# Reading a nanobody interface on a NIPSNAP family protein

The target is a NIPSNAP family protein from Leisingera, or possibly one domain of it.

Target sequence: MLYDLRTYRCRPGTMRRQLDFYAEQGFDAQRRHLGEPLFYGSVETGDVNSYVHLWQYRDAADRQTRRAALYKDPDWLEYRTRGAAFGYQTEQHNTLLRPAAFWTPPHQD

Starting nanobody: DVQLVESGGGLVQPGGSLRLSCAASESSAFSSYVAWYRQGPGEQRELVAVIANNSETAYADSVKGRFTISRDNAKNMVYLLMSNLRPEDTAVYYCNRKKRNPWGQGTQVTVSS

Predicted complex (target, then binder):
Amino acid sequence: MLYDLRTYRCRPGTMRRQLDFYAEQGFDAQRRHLGEPLFYGSVETGDVNSYVHLWQYRDAADRQTRRAALYKDPDWLEYRTRGAAFGYQTEQHNTLLRPAAFWTPPHQD
Amino acid sequence: DVQLVESGGGLVQPGGSLRLSCAASESSAFSSYVAWYRQGPGEQRELVAVIANNSETAYADSVKGRFTISRDNAKNMVYLLMSNLRPEDTAVYYCNRKKRNPWGQGTQVTVSS
């Protein structure tokens, strides 16, 4: 299993607008290709103008295949184009994670 | 599935103005994001302007300061006011909510002397 923890920072005062925009214009497309995220939420303390989302893949090849398909989806490309025009996001980064050998993920559907 | 209908195009001289209209067949169509696109001869369709459900707007760099997108919630209309038009603005203009929605016929804008 491979996990992708993504953290996106927004200009102060725009995080709710970005999340509303994503929910309407981007989430269906991303979910269609990547499946359901394990978590999607805003930072409550610390860097409060940020939101995080966690995705699960079988391995790096699975991640590459699914993301390549996502970036060919017209709805996703449109979301990215409109998102760039609004300019809510200022930074983004991700961390690829492997589960510890002793850890068993919760049962999935 | 909501059909959007574009209107208001025409022939105009350089420096002129036009207002395009985007009408929905259903009043709920404009509770969401609406965008104007254009497609010039032999070109790909490109984003011109977008208006959010809270009326926040954004523009392509090529039209900033010349074009204004707006909405009239009472009439369920979205408009594109185009000012200081140039020959490079010649295109078929479309409004749409998402790319997967069917594109309308569009409205032709021709800027020529």

The site is mostly helical, spanning target residues R17 to Q25 and D75 to F86, with Y88 in a loop. Numbering runs sequentially along each chain rather than following an antibody scheme. All structures and outcomes here come from computation, not from laboratory measurement.

Every mutation is in the binder. Each candidate is compared with the parent sequence, the best design up to that point, which stays in place unless a candidate improves on it.

## S32→G and R100→Y

Problem: Binder S32 hydrogen-bonds to target E24. Binder R100 forms a salt bridge with target D75, near the like charge of target R32. Do S32→G and R100→Y make the binder stickier?

Solution: No, it is predicted to be much less sticky, and no reliable pose emerges. Losing both a hydroxyl and a positive charge that face target acids may be responsible.

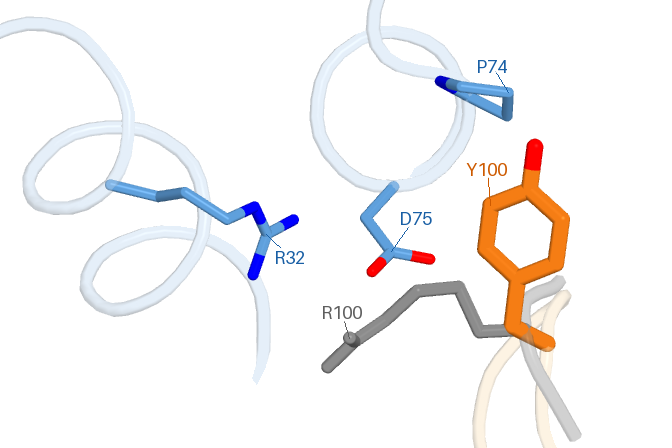
R100→Y beside target R32, P74 and D75, with the old side chain gray, the new one orange and target residues blue. Dashes in these pictures mark polar contacts in a single prediction; the description keeps to bonds found in a majority of the models.

## S32→R and V50→F

Problem: Binder S32 bonds to target E24, and V50 in CDR2 rests on target F86. How do S32→R and V50→F affect the bound state?

Solution: The modelled bound state is strongly destabilised, and its geometry is uncertain. Either larger side chain could crowd the interface.

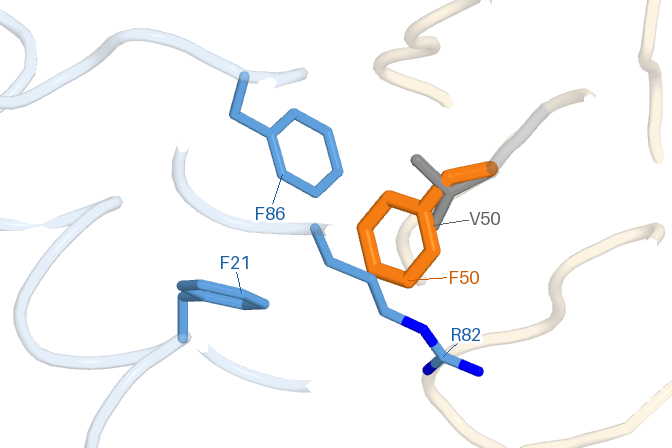
V50→F, overlaid on the parent's pose, with target F21, R82 and F86.

## E56→M and K99→Y

Problem: Binder E56 pairs with target R17, hydrogen-bonds to target Y88 and touches target F86. Binder K99 lies against target P74 and E78. Is E56→M with K99→Y a gain, a loss or neutral for binding?

Solution: A predicted loss, with no trustworthy pose. Methionine cannot form the salt bridge, though the tyrosine may also contribute.

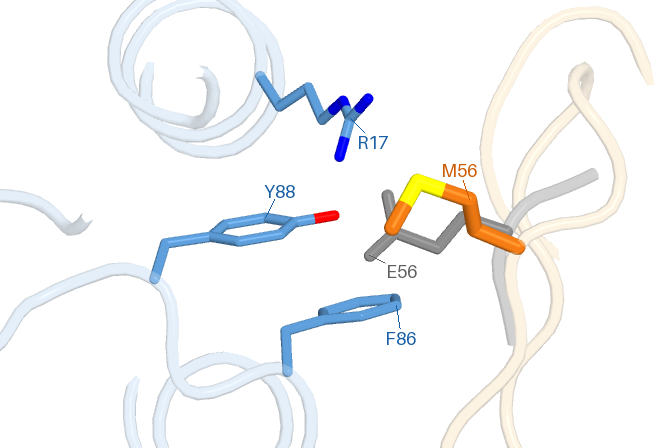
E56→M with target R17, F86 and Y88.

## S32→R and Y33→F

Problem: In CDR1, S32 bonds to target E24 while Y33 nestles among target F21, E24, Q25 and F86. Do S32→R and Y33→F make the binder stickier?

Solution: No, it is predicted to be less sticky, and its placement is unresolved. Both candidates carrying S32→R fall behind, which casts suspicion on arginine without isolating it.

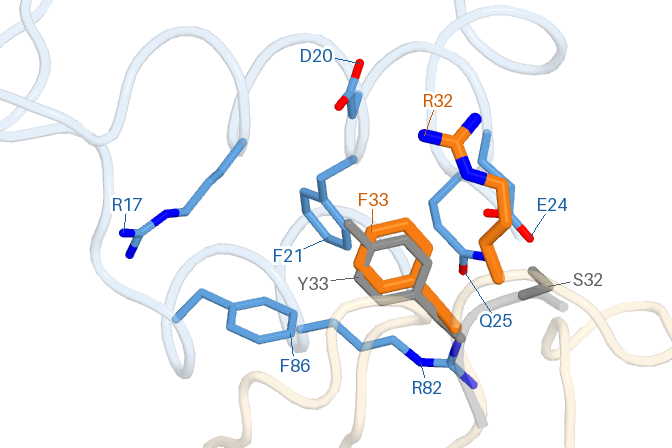
Y33→F and S32→R with target F21, E24, Q25 and F86.

## N53→P and K99→P

Problem: Binder N53 grazes target E24, and K99 in CDR3 contacts target P74 and E78. What do N53→P and K99→P do to the bound state?

Solution: The computed bound state is greatly stabilised, and this candidate becomes the parent sequence. Binder P53 still only grazes, P99 adds packing on target D75, and binder R100 now lies against target R32. Proline restricts the backbone, so either mutation may hold its loop in a useful shape.

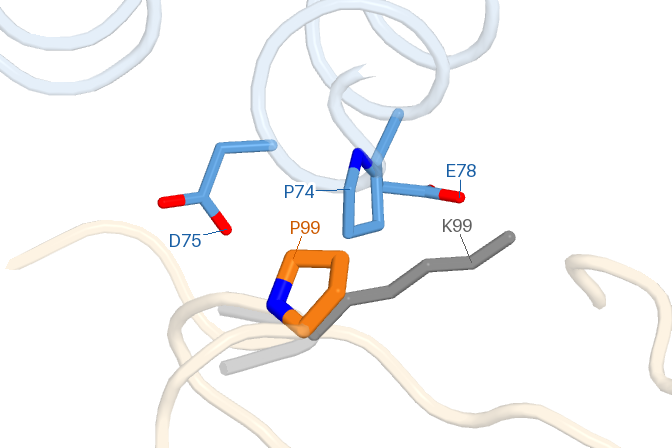
K99→P with target P74, D75 and E78.

## T57→A and A58→G

Problem: Binder T57 brushes target F86, and A58 sits on target A85 and F86. Label T57→A with A58→G as gain, loss or neutral.

Solution: A predicted gain, and both mutations carry forward. The new residues touch only lightly, but binder Y59 gains a backbone-to-backbone hydrogen bond with target A85. Smaller side chains may let the main chains approach. That seems to outweigh the contacts binder E56, K98 and P99 lose with target F86, E24 and P74, respectively.

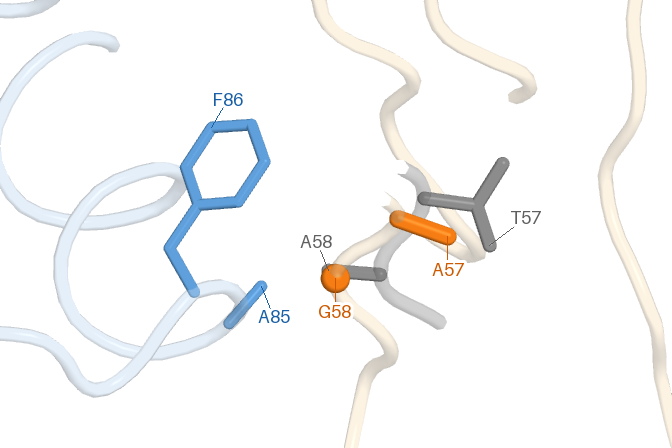
A58→G and T57→A with target A85 and F86.

## Y33→R and E56→L

Problem: Binder Y33 contacts target F21, E24, Q25 and F86, while E56 engages target R17 and Y88. Do Y33→R and E56→L make the binder stickier?

Solution: No, predicted stickiness falls sharply, and no dependable pose remains. Giving up an aromatic ring and a salt bridge together is the likely cost.

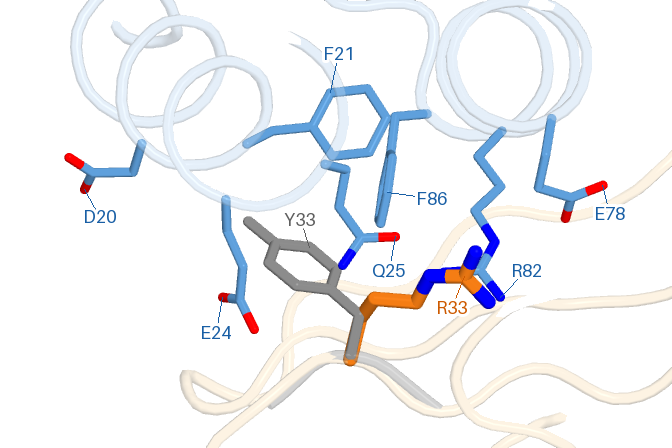
Y33→R, overlaid on the parent's pose, with target F21, E24, Q25 and F86.

## N54→Y and P99→L

Problem: Binder N54 has no stable target contact, and P99 leans on target E78. How do N54→Y and P99→L affect the bound state?

Solution: The modelled bound state is essentially unaltered, so the parent sequence stays. Binder Y54 finds no steady partner. Binder L99 keeps the packing and adds a backbone hydrogen bond to target E78, while framework Y37 stops packing there. Proline thus appears dispensable at 99 in this setting.

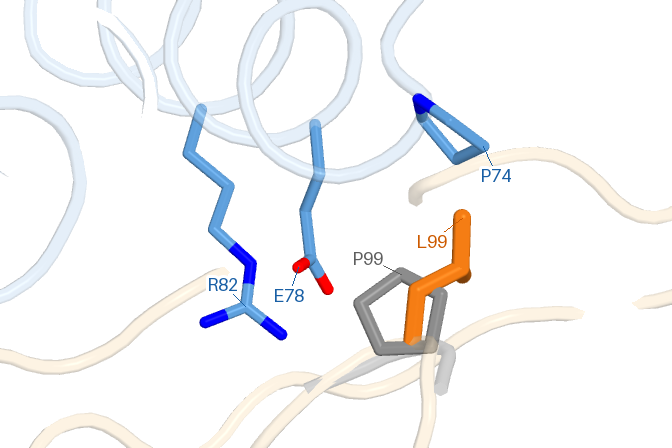
P99→L with target P74, E78 and R82.

## V50→M and E56→D

Problem: Binder V50 rests on target R82 and F86, and E56 reaches target R17 and Y88. Is V50→M with E56→D a gain, a loss or neutral?

Solution: A predicted loss. Binder M50 keeps the same partners, and D56 keeps its salt bridge and hydrogen bond but no longer packs on target Y88. Aspartate's shorter reach or methionine's extra length may spoil the fit.

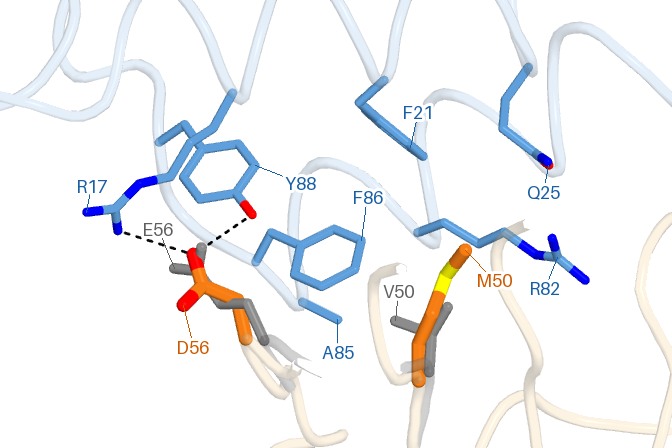
E56→D and V50→M with target R17, R82, F86 and Y88.

## S31→T and Y59→K

Problem: Binder S31 makes no lasting contact, and Y59 shares a backbone hydrogen bond with target A85. Do S31→T and Y59→K make the binder stickier?

Solution: No, it is predicted to be less sticky. Binder T31 stays unengaged, while K59 loses the bond and only skims target A85. The tyrosine side chain may help position its own backbone.

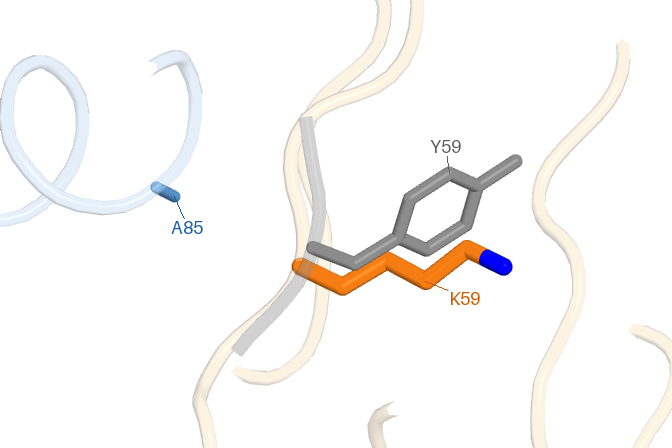
Y59→K with target A85.

## V50→G and A52→V

Problem: Binder V50 and A52 both contact target F86, and V50 also meets target R82. What do V50→G and A52→V do to the bound state?

Solution: The computed bound state is strongly destabilised, with no convincing pose. Glycine probably leaves a gap that extra bulk at 52 cannot fill.

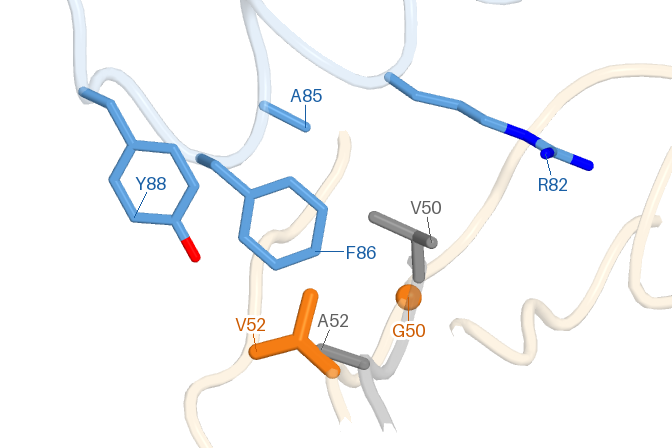
V50→G and A52→V with target R82, A85, F86 and Y88.

## S31→K and A57→I

Problem: Binder S31 has no steady partner, and A57 just brushes target F86. Label S31→K with A57→I as gain, loss or neutral.

Solution: A large predicted loss. The mutated positions keep much the same contacts, and binder E56 stops packing on target Y88. So small a change does not explain the drop.

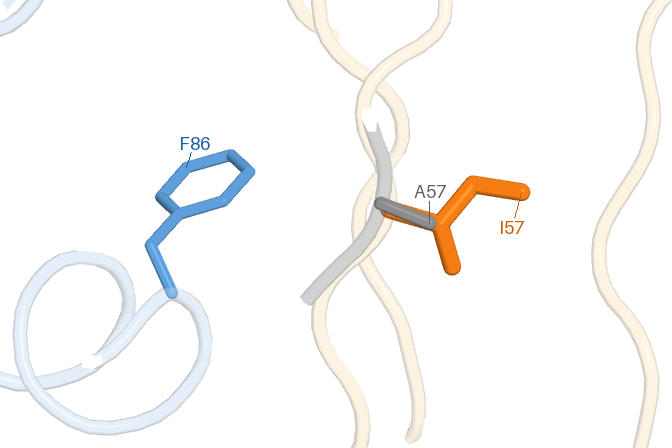
A57→I with target F86.

## E56→Q and A57→W

Problem: Binder E56 forms a salt bridge with target R17 and bonds to target Y88, while A57 grazes target F86. Do E56→Q and A57→W make the binder stickier?

Solution: No, it is predicted to be less sticky. Binder Q56 hydrogen-bonds to target R17 but loses the charge pairing and the contacts with target Y88, and W57 adds no real packing. A neutral amide seems a weaker partner for arginine.

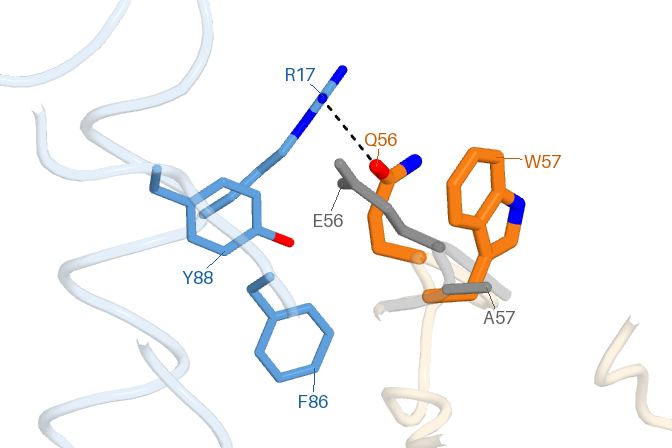
E56→Q and A57→W with target R17, F86 and Y88.

## Y33→P and N54→R

Problem: Binder Y33 spans target F21, E24, Q25 and F86, while N54 is unengaged. How do Y33→P and N54→R affect the bound state?

Solution: The modelled bound state is strongly destabilised. Binder P33 retains only target E24 and Q25, and R54 finds no steady partner. Losing contact with both target phenylalanines is the likeliest cause.

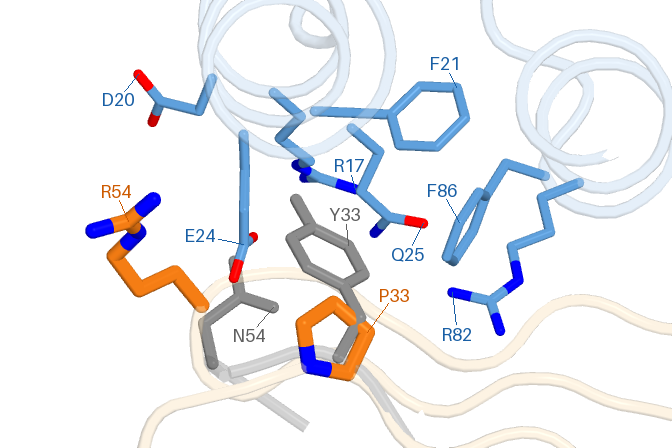
Y33→P and N54→R with target F21, E24, Q25 and F86.

## V50→Y and G58→V

Problem: Binder V50 lies on target R82 and F86, and G58 lightly touches target A85 and F86. Is V50→Y with G58→V a gain, a loss or neutral?

Solution: A large predicted loss. Both new side chains pack on the target, and binder E56 and K98 gain contacts, including a K98 salt bridge with target D28. However, framework L47 leaves target T81 and R82, and binder E56 stops packing on target R17. The added bulk probably shifts the binder out of its seat.

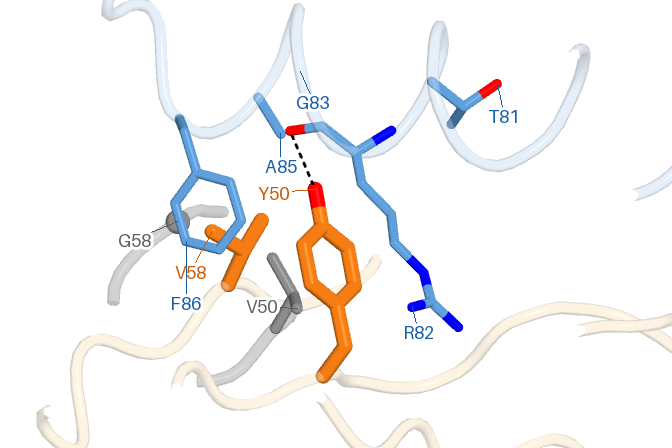
V50→Y and G58→V with target T81, R82, A85 and F86.

## Y33→H and R100→T

Problem: Binder Y33 packs among target F21, E24, Q25 and F86, and R100 pairs with target D75. Do Y33→H and R100→T make the binder stickier?

Solution: No, it is predicted to be far less sticky. Binder H33 keeps those neighbours and hydrogen-bonds to target E24, while binder S32 loses its bond there. Binder T100 offers target D75 a hydrogen bond in place of the salt bridge. The lost charge, the smaller and more polar ring, or both may be responsible.

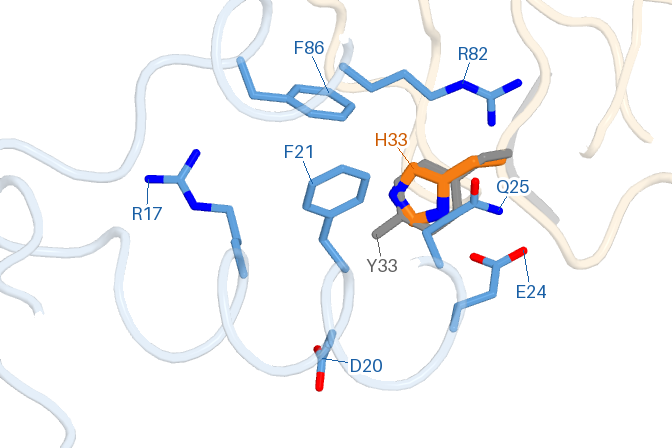
Y33→H with target F21, E24, Q25 and F86.

## A52→T and N54→R

Problem: Binder A52 sits on target F86, and N54 has no stable contact. What do A52→T and N54→R do to the bound state?

Solution: The computed bound state is stabilised, giving a new parent sequence. Binder T52 keeps the packing, R54 forms a salt bridge with target E24, and Y33 replaces S32 as a hydrogen-bond partner of that glutamate. Binder E56 lets go of target Y88. The new charge pair plausibly helps, but it was absent alongside Y33→P, so it may depend on its neighbours.

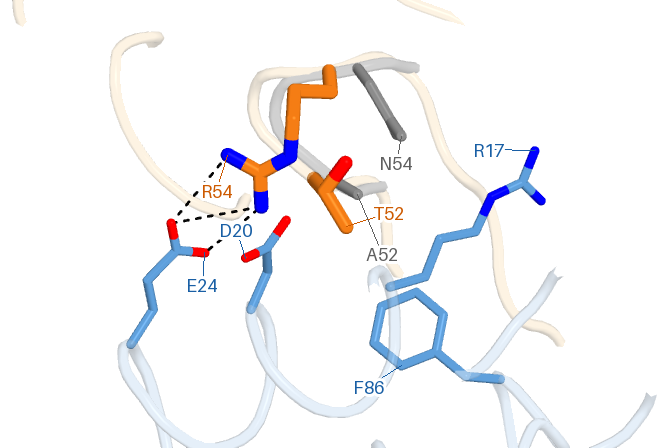
N54→R and A52→T with target R17, D20, E24 and F86.

## A35→E and P99→I

Problem: Binder A35 grazes target R82, and P99 rests on target E78. Label A35→E with P99→I as gain, loss or neutral.

Solution: A large predicted loss. Binder I99 keeps its packing and E35 gains a salt bridge with target R82, but framework Y37 loses its hydrogen bonds to target E78 and R82 and its packing on E78. The new acid may disrupt a network worth more than the bridge.

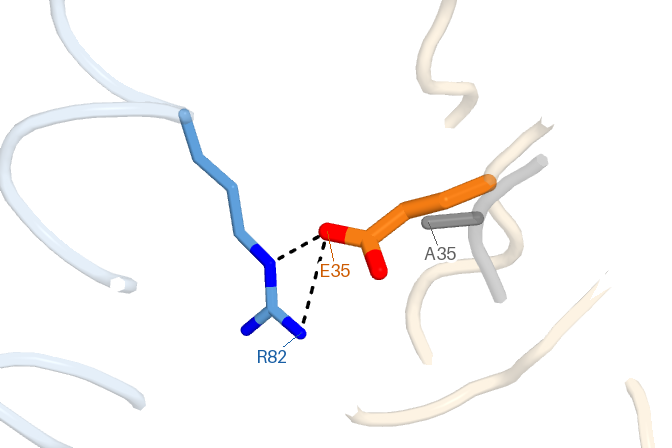
A35→E with target R82.

## What this target wants from a binder

The best design carries A52→T, N53→P, N54→R, T57→A, A58→G and K99→P. Its interface is confidently modelled, and it is predicted to bind far better than the start.

Final sequence: DVQLVESGGGLVQPGGSLRLSCAASESSAFSSYVAWYRQGPGEQRELVAVITPRSEAGYADSVKGRFTISRDNAKNMVYLLMSNLRPEDTAVYYCNRKPRNPWGQGTQVTVSS

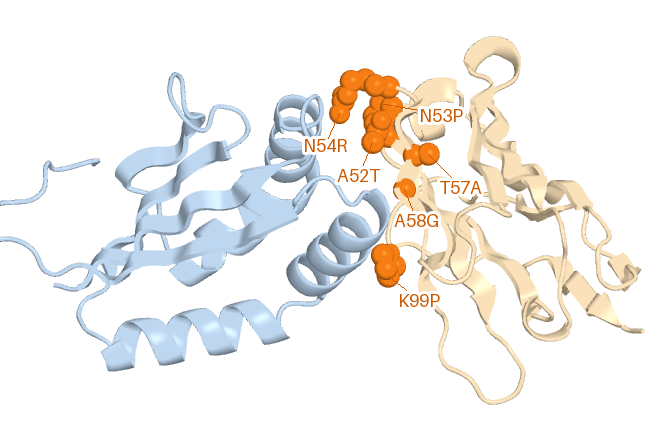
The whole final complex, with the target pale blue, the binder pale orange and side chains that differ from the start as orange spheres.

The predictions favor a snug core around target F86: tyrosine at binder 33, valine at 50 and a modest side chain at 52. Small residues at binder 57 and 58 accompany the backbone bond from Y59 to target A85. Framework Y37 and L47 hold the target helix at E78, T81 and R82, aided by the backbone of binder R97.

Around that core, the models favor complementary charges: binder R54 for target E24, E56 for target R17 and R100 for target D75. The prolines at binder 53 and 99 arrive with the largest predicted gain, although leucine appears tolerated at 99.

The predictions discourage replacing binder Y33, resizing V50, adding bulk at 57 or 58, neutralising 56 or 100, and adding contacts that displace Y37 or L47. Because every candidate pairs two mutations, these preferences for individual positions remain inferences.